# Binding an acidic and hydrophobic surface of uridine kinase

A protein surface that mixes hydrocarbon with carboxylate groups poses a chemical problem: a partner gains by covering the nonpolar side chains, but pays for taking water away from the charges. The target here, a bacterial uridine kinase, presents such a surface across helices and adjoining loops. The binder is a 63-residue helical miniprotein. All structures are predictions, and every change in binding is a model's assessment of them, not a measurement.

Target sequence: MDSINQPFVIGIGGGTGSGKTYIAKQLQKIDPSKIILISHDHYYKDRSDIPLEDRKKINYDEPAAIDGDLFAKQMLALKSGHSIDMPLYDFSTHTRQNTTQKVKPAPVIIIEGILILTDKRIRDLLDLTIFVEADPDIRLARRLERDIGERDRSFEESINQYLISAQPMHDKYVEPGKDEADIIINNNRTIEELEDALETIRARILEVLENSN

Starting binder: SAEERFRFVFNQFDEKNQELIRRLYRLVARHSRSKGYTDEEIYEMMEILAKLFLSIQRARERQ

Computed backbone of the complex, before any changes:
């Protein structure tokens, strides 16, 4: 059996501010040498062709903003045992960087992003699908903490983008992915409830890693 | 004042949500002050945020 030809692919969907990236990182920490993490957010189309003020107005919450063909091609390549040159995206300037990161396949591949479940080509690659949900007000709070605290966005920009694009696009494109999930994690309130859900997924990953060698 | 309007909405939340809003206030205030915003303008932002949170919670209750 060729272990490189059969990586186990975990998809983690969920809305902005749900905590999906945190959960993905916790799962990678189980064995960083055998688990790779791919963020869908690096696959936004490069719009360095327009000024920053216009890039700020793009709807980044819809599938059209994503380089879906590249993402599907590269995830298939990884699952098929081939290395990829993963793009790197600068979220502060809304541009794709000039350099890429070489990524080798691993026994476990975690793909995470708000829009990963909208593309059948990606859904067909997933061996385990996880949807991370949180109440809309909690997700909004977490998004504001990131946008204002980490990305230097103004309050007005953050609220406007939420009302005009993030909330309606979540309802249209993100929330339906819950119906595709094998496991739903509710990440609203207690660390204890989150830890219980993670323990179940952790056990599944460890089983996969044991069988891979 | 904008502070009084914000506190009126803020007091309608339970303790857990109040702590979340306090955390957001500290973040918004620090960032906005670095950009030259006045305290009155910051409380206007927080009033908007608190009202949006309340609206989201009421929509969930209606299911």
């Amino acid at each position: 059996m060729d272990s490189i030809n059969q990586p186990f692919v975990i998809g983690i969907g969920g809305g902005t501010g749900s905590g999906k990236t945190y959960i993905a990182k916790q799962l990678q920490k189980i064995d960083p040498s055998k688990i790779i993490l791919i963020s869908h957010d690096h696959y936004y189309k490069d719009r360095s062709d327009i000024p920053l003020e216009d890039r700020k107005k793009i709807n980044y919450d819809e599938p059209a903003a994503i380089d879906g063909d590249l993402f599907a091609k590269q995830m298939l390549a990884l699952k098929s045992g081939h290395s990829i040159d993963m793009p790197l995206y600068d979220f502060s300037t809304h541009t794709r960087q000039n350099t890429t990161q070489k990524v080798k396949p691993a026994p476990v591949i975690i793909i995470e992003g708000i829009l990963i479940l909208t593309d059948k080509r990606i859904r067909d690659l997933l061996d385990l699908t996880i949807f991370v949900e949180a109440d809309p007000d909690i997700r909004l709070a977490r998004r504001l903490e990131r946008d204002i605290g980490e990305r230097d966005r103004s309050f007005e920009e953050s609220i406007n983008q939420y009302l005009i694009s993030a909330q309606p696009m979540h309802d249209k494109y993100v929330e339906p992915g819950k119906d595709e999930a094998d496991i739903i994690i509710n990440n609203n309130r207690t660390i204890e409830e989150l830890e219980d859900a993670l323990e179940t997924i952790r056990a599944r990953i460890l089983e996969v890693l044991e069988n891979s060698n | 004042s904008a502070e009084e309007r914000f506190r009126f909405v803020f007091n309608q939340f339970d303790e857990k949500n109040q702590e979340l809003i306090r955390r957001l206030y500290r973040l918004v205030a620090r960032h906005s002050r670095s950009k030259g915003y006045t305290d009155e303008e910051i409380y206007e932002m927080m009033e908007i945020l608190a009202k949006l949170f309340l609206s989201i919670q009421r929509a969930r209750e209606r299911q």

The binder engages through its second and third helices. Its hydrophobic side chains cover target residues including Leu140, Ala141, Leu144 and Phe155, while its Arg23, Lys35 and Arg60 pair with the target's Glu145, Asp152 and Asp137, respectively. Throughout, residues numbered above 130 belong to the target and all others to the binder. Each variant is built from and compared with the template, the best design at that point.

## 1. p.Leu24Thr, p.Met45Leu and p.Phe53Glu

With p.Leu24Thr, p.Met45Leu and p.Phe53Glu, computed binding goes down, and the starting design remains the template. There, Leu24 rests against Ala141 and Glu145, Met45 against Phe155, and Phe53 against Asp137, Leu140 and Ala141. The variant cannot be placed reliably on the target. A glutamate beside Asp137 and a smaller, polar residue at position 24 are plausible liabilities, but their effects cannot be separated.

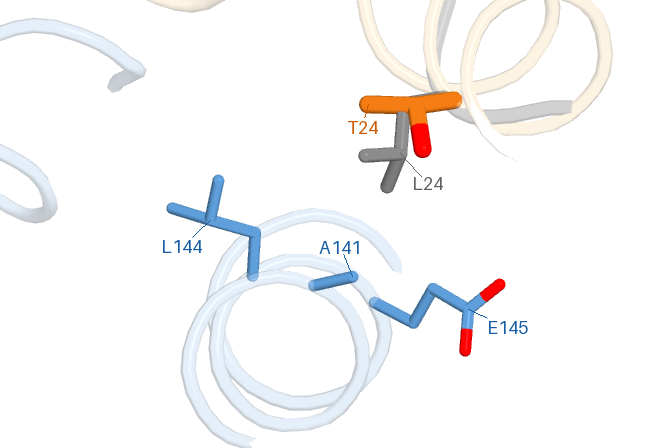
The p.Leu24Thr edit laid onto the template's pose, with the old side chain gray, the new one orange, and target Ala141, Leu144 and Glu145 blue. Throughout, dashed lines are the polar contacts of just the one model drawn; a bond that most other predictions lack is treated as absent in the text.

## 2. p.Leu27Tyr

The p.Leu27Tyr variant scores below the template and is dropped. Leu27 lies against Glu145, Ile148 and Gly149, whereas the tyrosine variant has no dependable bound arrangement. A long, rigid phenol may fit poorly so close to the target helix.

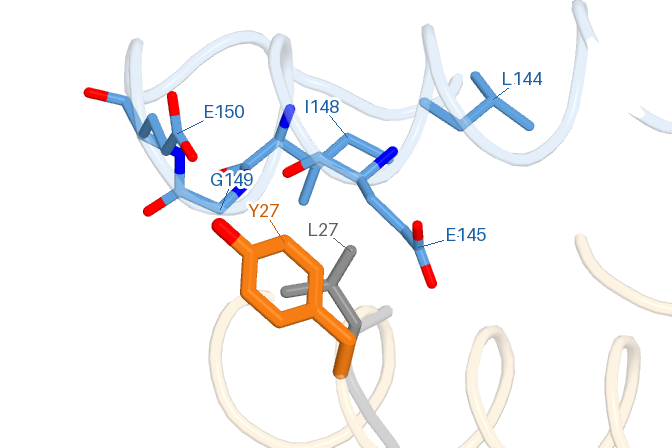
The p.Leu27Tyr edit overlaid on the template's pose, near target Glu145, Ile148 and Gly149.

## 3. p.Ile56Leu

The p.Ile56Leu edit is predicted to improve binding and enters the template. Leucine touches Pro136 and Asp137 just as isoleucine does, and the neighbouring Gln57 gains packing against Asp137. Since the two side chains are isomers, the benefit probably comes from shape: moving the branch away from the backbone may let this part of the helix sit more snugly.

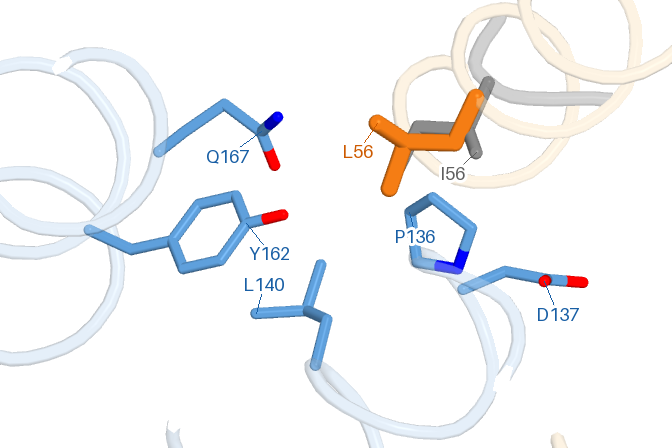
The p.Ile56Leu edit beside target Pro136, Asp137 and Leu140.

## 4. p.Leu27Phe, p.Phe53Gln and p.Arg60Ala

The combination of p.Leu27Phe, p.Phe53Gln and p.Arg60Ala is strongly disfavored by the calculation and is not kept. No credible complex emerges, so only the old contacts offer clues. The edits put a ring where Leu27 meets Glu145 and Ile148, remove the aromatic cover over Leu140 and Ala141, and delete the charge that pairs with Asp135 and Asp137. Any of these could contribute.

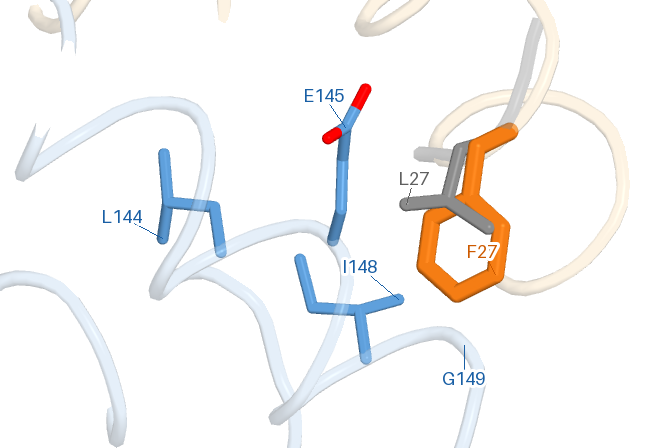
The p.Leu27Phe edit superimposed on the template's pose, with target Leu144, Glu145 and Ile148.

## 5. p.Arg60Glu

Computed binding falls sharply with p.Arg60Glu, so arginine stays. In the template, Arg60 lies along Asp135 and forms salt bridges with both Asp135 and Asp137. The variant's placement is uncertain, but reversing the charge would be expected to turn this attraction into repulsion.

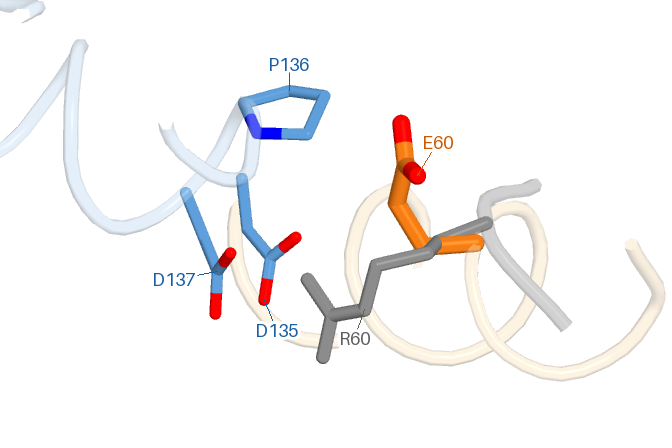
The p.Arg60Glu edit laid onto the template's pose, beside target Asp135, Pro136 and Asp137.

## 6. p.Leu20Ile, p.His31Thr and p.Leu49Trp

A variant carrying p.Leu20Ile, p.His31Thr and p.Leu49Trp is much less likely to bind, by the model, and is set aside. In the template, Leu20 meets Ala141, His31 touches Ile148 and hydrogen-bonds to Asp152, and Leu49 nestles against Leu144 and Phe155. The new contacts are unresolved. Tryptophan may overfill the space at position 49, and threonine may fall short of Asp152, though neither is tested alone.

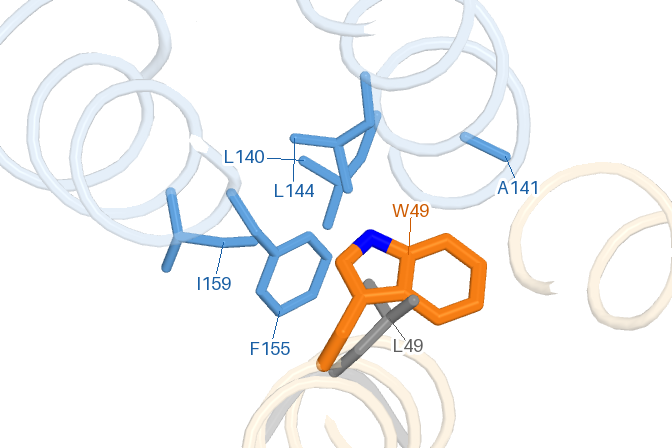
The p.Leu49Trp edit among target Leu140, Leu144, Phe155 and Ile159.

## 7. p.His31Leu

On its own, p.His31Leu scores far below the template, which is retained. The model finds no convincing way to dock this variant. Leucine could in principle preserve histidine's contact with Ile148, but it cannot hydrogen-bond to Asp152. This suggests that a purely nonpolar side chain is ill suited to the edge of the acidic loop.

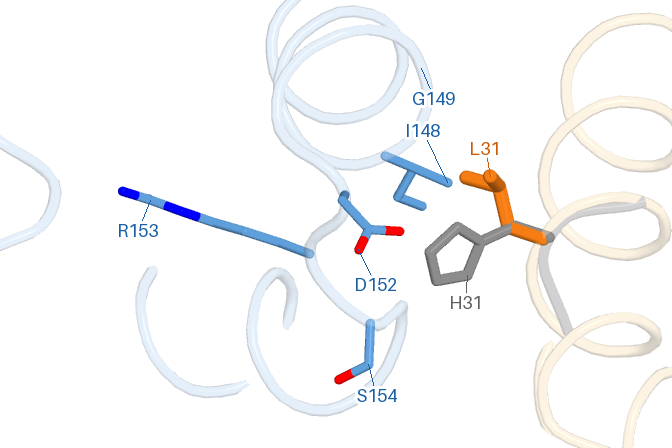
The p.His31Leu edit overlaid on the template's pose, with target Ile148, Asp152 and Arg153.

## 8. p.Lys35His, p.Leu56Tyr and p.Gln57Asn

Together, p.Lys35His, p.Leu56Tyr and p.Gln57Asn are predicted to impair binding severely, and none is carried forward. Without a trustworthy pose, the reasons are conjectural. Histidine, mostly neutral, is a poor substitute for lysine in the salt bridge to Asp152. Tyrosine may crowd Pro136 and Asp137, and asparagine may be too short to keep glutamine's hydrogen bond to Asp137.

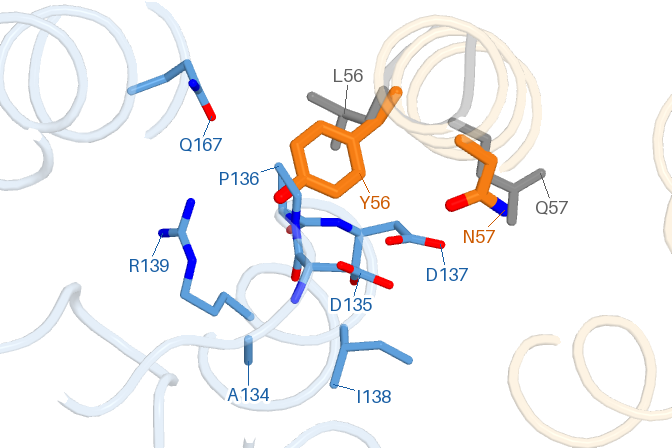
The p.Leu56Tyr and p.Gln57Asn edits placed on the template's pose, near target Asp135, Pro136 and Asp137.

## 9. p.Lys16Arg, p.Tyr25Phe and p.His31Asn

With p.Lys16Arg, p.Tyr25Phe and p.His31Asn, computed binding goes up, and all three join the template. Whereas Lys16 has no consistent partner, Arg16 lies against Asp135 and Ile138 and forms salt bridges with Asp135 and Asp137. Nearby, Asn17 gains a hydrogen bond to Asp137, and Leu20 reaches Ile138. Position 25 makes no lasting target contact with either ring.

There are losses too. Asn31 still touches Ile148 but lacks the hydrogen bond to Asp152 in this prediction. The Lys35–Asp152 salt bridge, the Gln57–Asp137 hydrogen bond and the Leu24–Glu145 contact also lapse. Arginine's broad guanidinium group, able to span neighbouring carboxylates, could explain the net gain, but no edit can be credited individually.

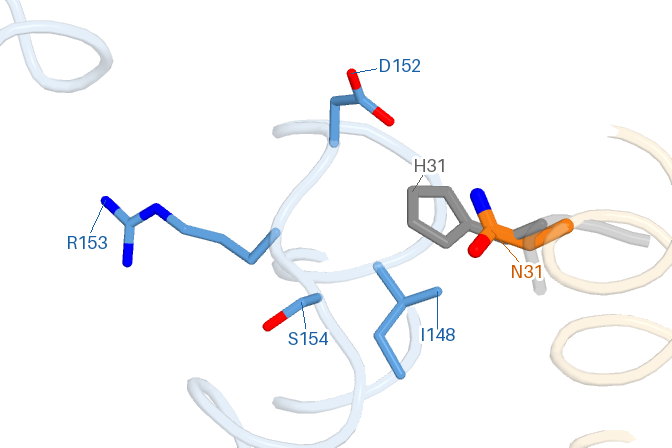
The p.His31Asn edit beside target Ile148, Asp152, Arg153 and Ser154.

## 10. p.Leu27Ile

The calculation favors p.Leu27Ile, and this variant becomes the template. Isoleucine keeps the contacts with Glu145 and Ile148 and gives up the one with Gly149, while Ile48 picks up contact with Phe155. Read alongside the tyrosine and phenylalanine variants, this suggests that position 27 suits a compact aliphatic side chain, although the contacts do not show clearly why one isomer is preferred.

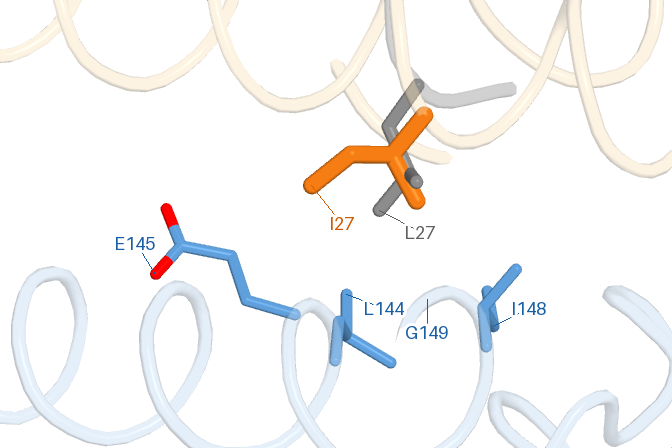
The p.Leu27Ile edit with target Glu145, Ile148 and Gly149.

## 11. p.Met45Trp

The p.Met45Trp edit sends computed binding down steeply, and methionine is retained. Both side chains contact Phe155, so the contacts leave the loss unexplained. Flexible methionine may conform to the target's ring in a way that a bulky indole cannot.

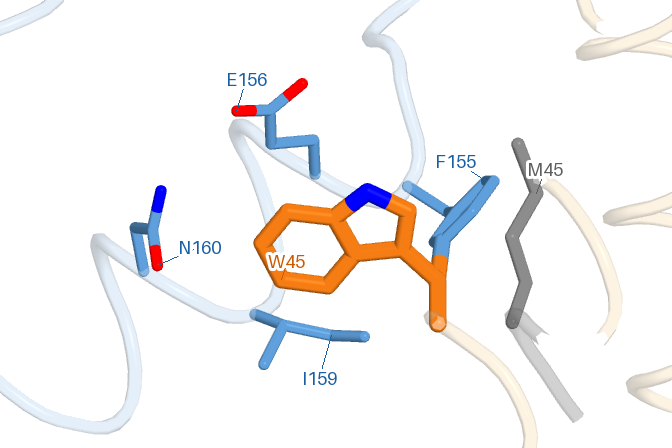
The p.Met45Trp edit near target Phe155, Glu156 and Ile159.

## 12. p.Phe53Val

By the model, p.Phe53Val makes the design far less likely to bind, and the template stands. Phenylalanine covers Asp137, Leu140 and Ala141, but valine only grazes the first two. Contacts of Leu24 with Ala141, Ile48 with Phe155, and Leu52 with Tyr162 also disappear. Hydrophobicity alone seems insufficient here, as shrinking this residue apparently loosens the packing of both helices.

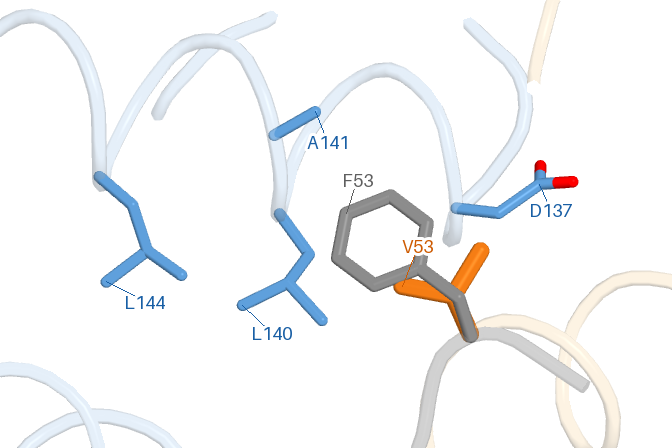
The p.Phe53Val edit facing target Asp137, Leu140, Ala141 and Leu144.

## 13. p.Phe53Met

The p.Phe53Met variant scores far below the template and is discarded. Methionine reaches Asp137 and Ala141 but misses Leu140, which Leu49 now touches. Arg16 also loses its salt bridges to Asp135 and Asp137. The flat phenyl ring may therefore both fill this space and hold the binder where its charged groups can pair.

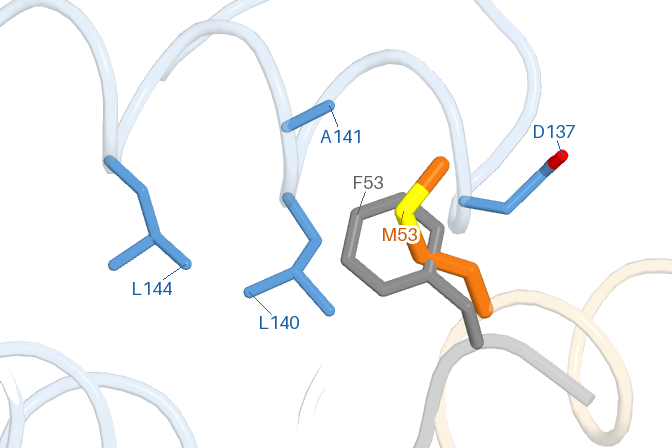
The p.Phe53Met edit with target Asp137, Leu140, Ala141 and Leu144.

## 14. p.Arg16Tyr

The p.Arg16Tyr edit is predicted to impair binding greatly and is not adopted. Tyrosine leans on Arg189, abandoning Asp135, Asp137 and Ile138, while Asn17 lets go of Asp137 and Leu20 of Ile138. A new Asp14–Arg189 salt bridge and a restored Gln57–Asp137 hydrogen bond do not make up the difference. The likely cost is the loss of positive charge beside the aspartates.

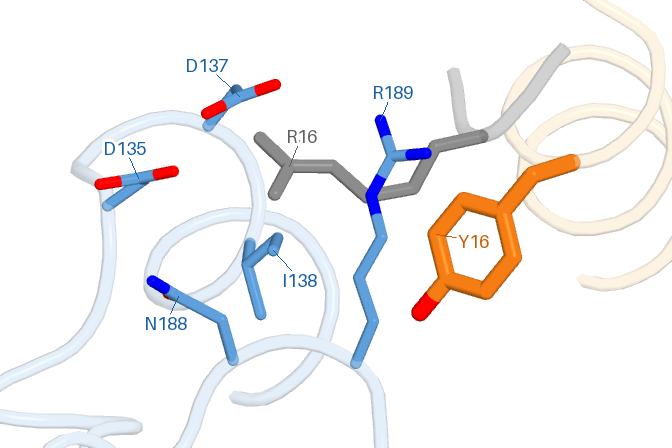
The p.Arg16Tyr edit among target Asp135, Asp137, Ile138 and Arg189.

## 15. p.Arg16Asp, p.Asn17Lys and p.Ile48Met

With p.Arg16Asp, p.Asn17Lys and p.Ile48Met, computed binding is essentially unchanged, and the template is kept. Asp16 has no stable partner, but Lys17 forms a salt bridge to Asp137 in place of asparagine's hydrogen bond, and Met48 maintains contact with Phe155. Elsewhere, Asn31 hydrogen-bonds to the Arg153 backbone and Lys35 touches Ser154, while Leu20 loses Ile138 and Leu24 loses Leu144. The contrast with p.Arg16Tyr suggests that a neighbouring cation can stand in for Arg16, though the other changes may also compensate.

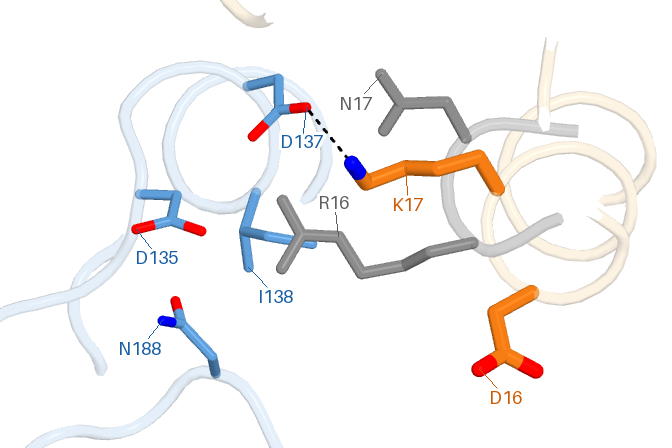
The p.Arg16Asp and p.Asn17Lys edits near target Asp135, Asp137 and Ile138.

## The resulting design and the preferences of the site

The best design overall is variant 10, which carries p.Lys16Arg, p.Tyr25Phe, p.Leu27Ile, p.His31Asn and p.Ile56Leu. It scores far above the starting binder, and its interface is predicted with confidence. In this final structure, Asn31 hydrogen-bonds to Asp152 and Lys35 pairs with it again, so their lapse in variant 9 should be read cautiously.

Final binder: SAEERFRFVFNQFDERNQELIRRLFRIVARNSRSKGYTDEEIYEMMEILAKLFLSLQRARERQ

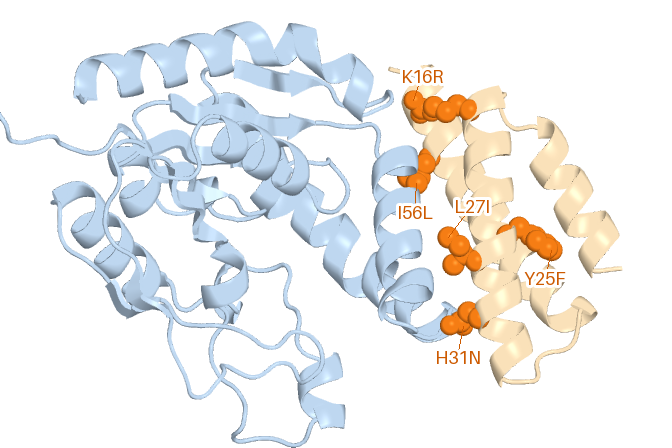
The final complex, with the target pale blue, the binder pale orange, and side chains that differ from the start as orange spheres.

The predictions favor a closely fitted hydrophobic centre. Phe53 lies over the target's Leu140 and Ala141, flanked by leucines at binder positions 20, 24, 49 and 52, while Val28, Met45 and Ile48 gather around the target's Phe155. Isoleucine is preferred to leucine at position 27, and the reverse holds at 56.

Around this centre, they favor cations and hydrogen-bond donors facing the target's acids. Arg60 and Arg16 engage Asp135 and Asp137, with Lys17 a possible alternative to Arg16. Arg23 meets Glu145, and Lys35 and a polar residue at 31 meet Asp152. The changes to avoid, by the model, are large rings at 27 or 45, valine or methionine in place of Phe53, leucine at 31, glutamate at 60, and removal of the charge at 16 without a replacement nearby.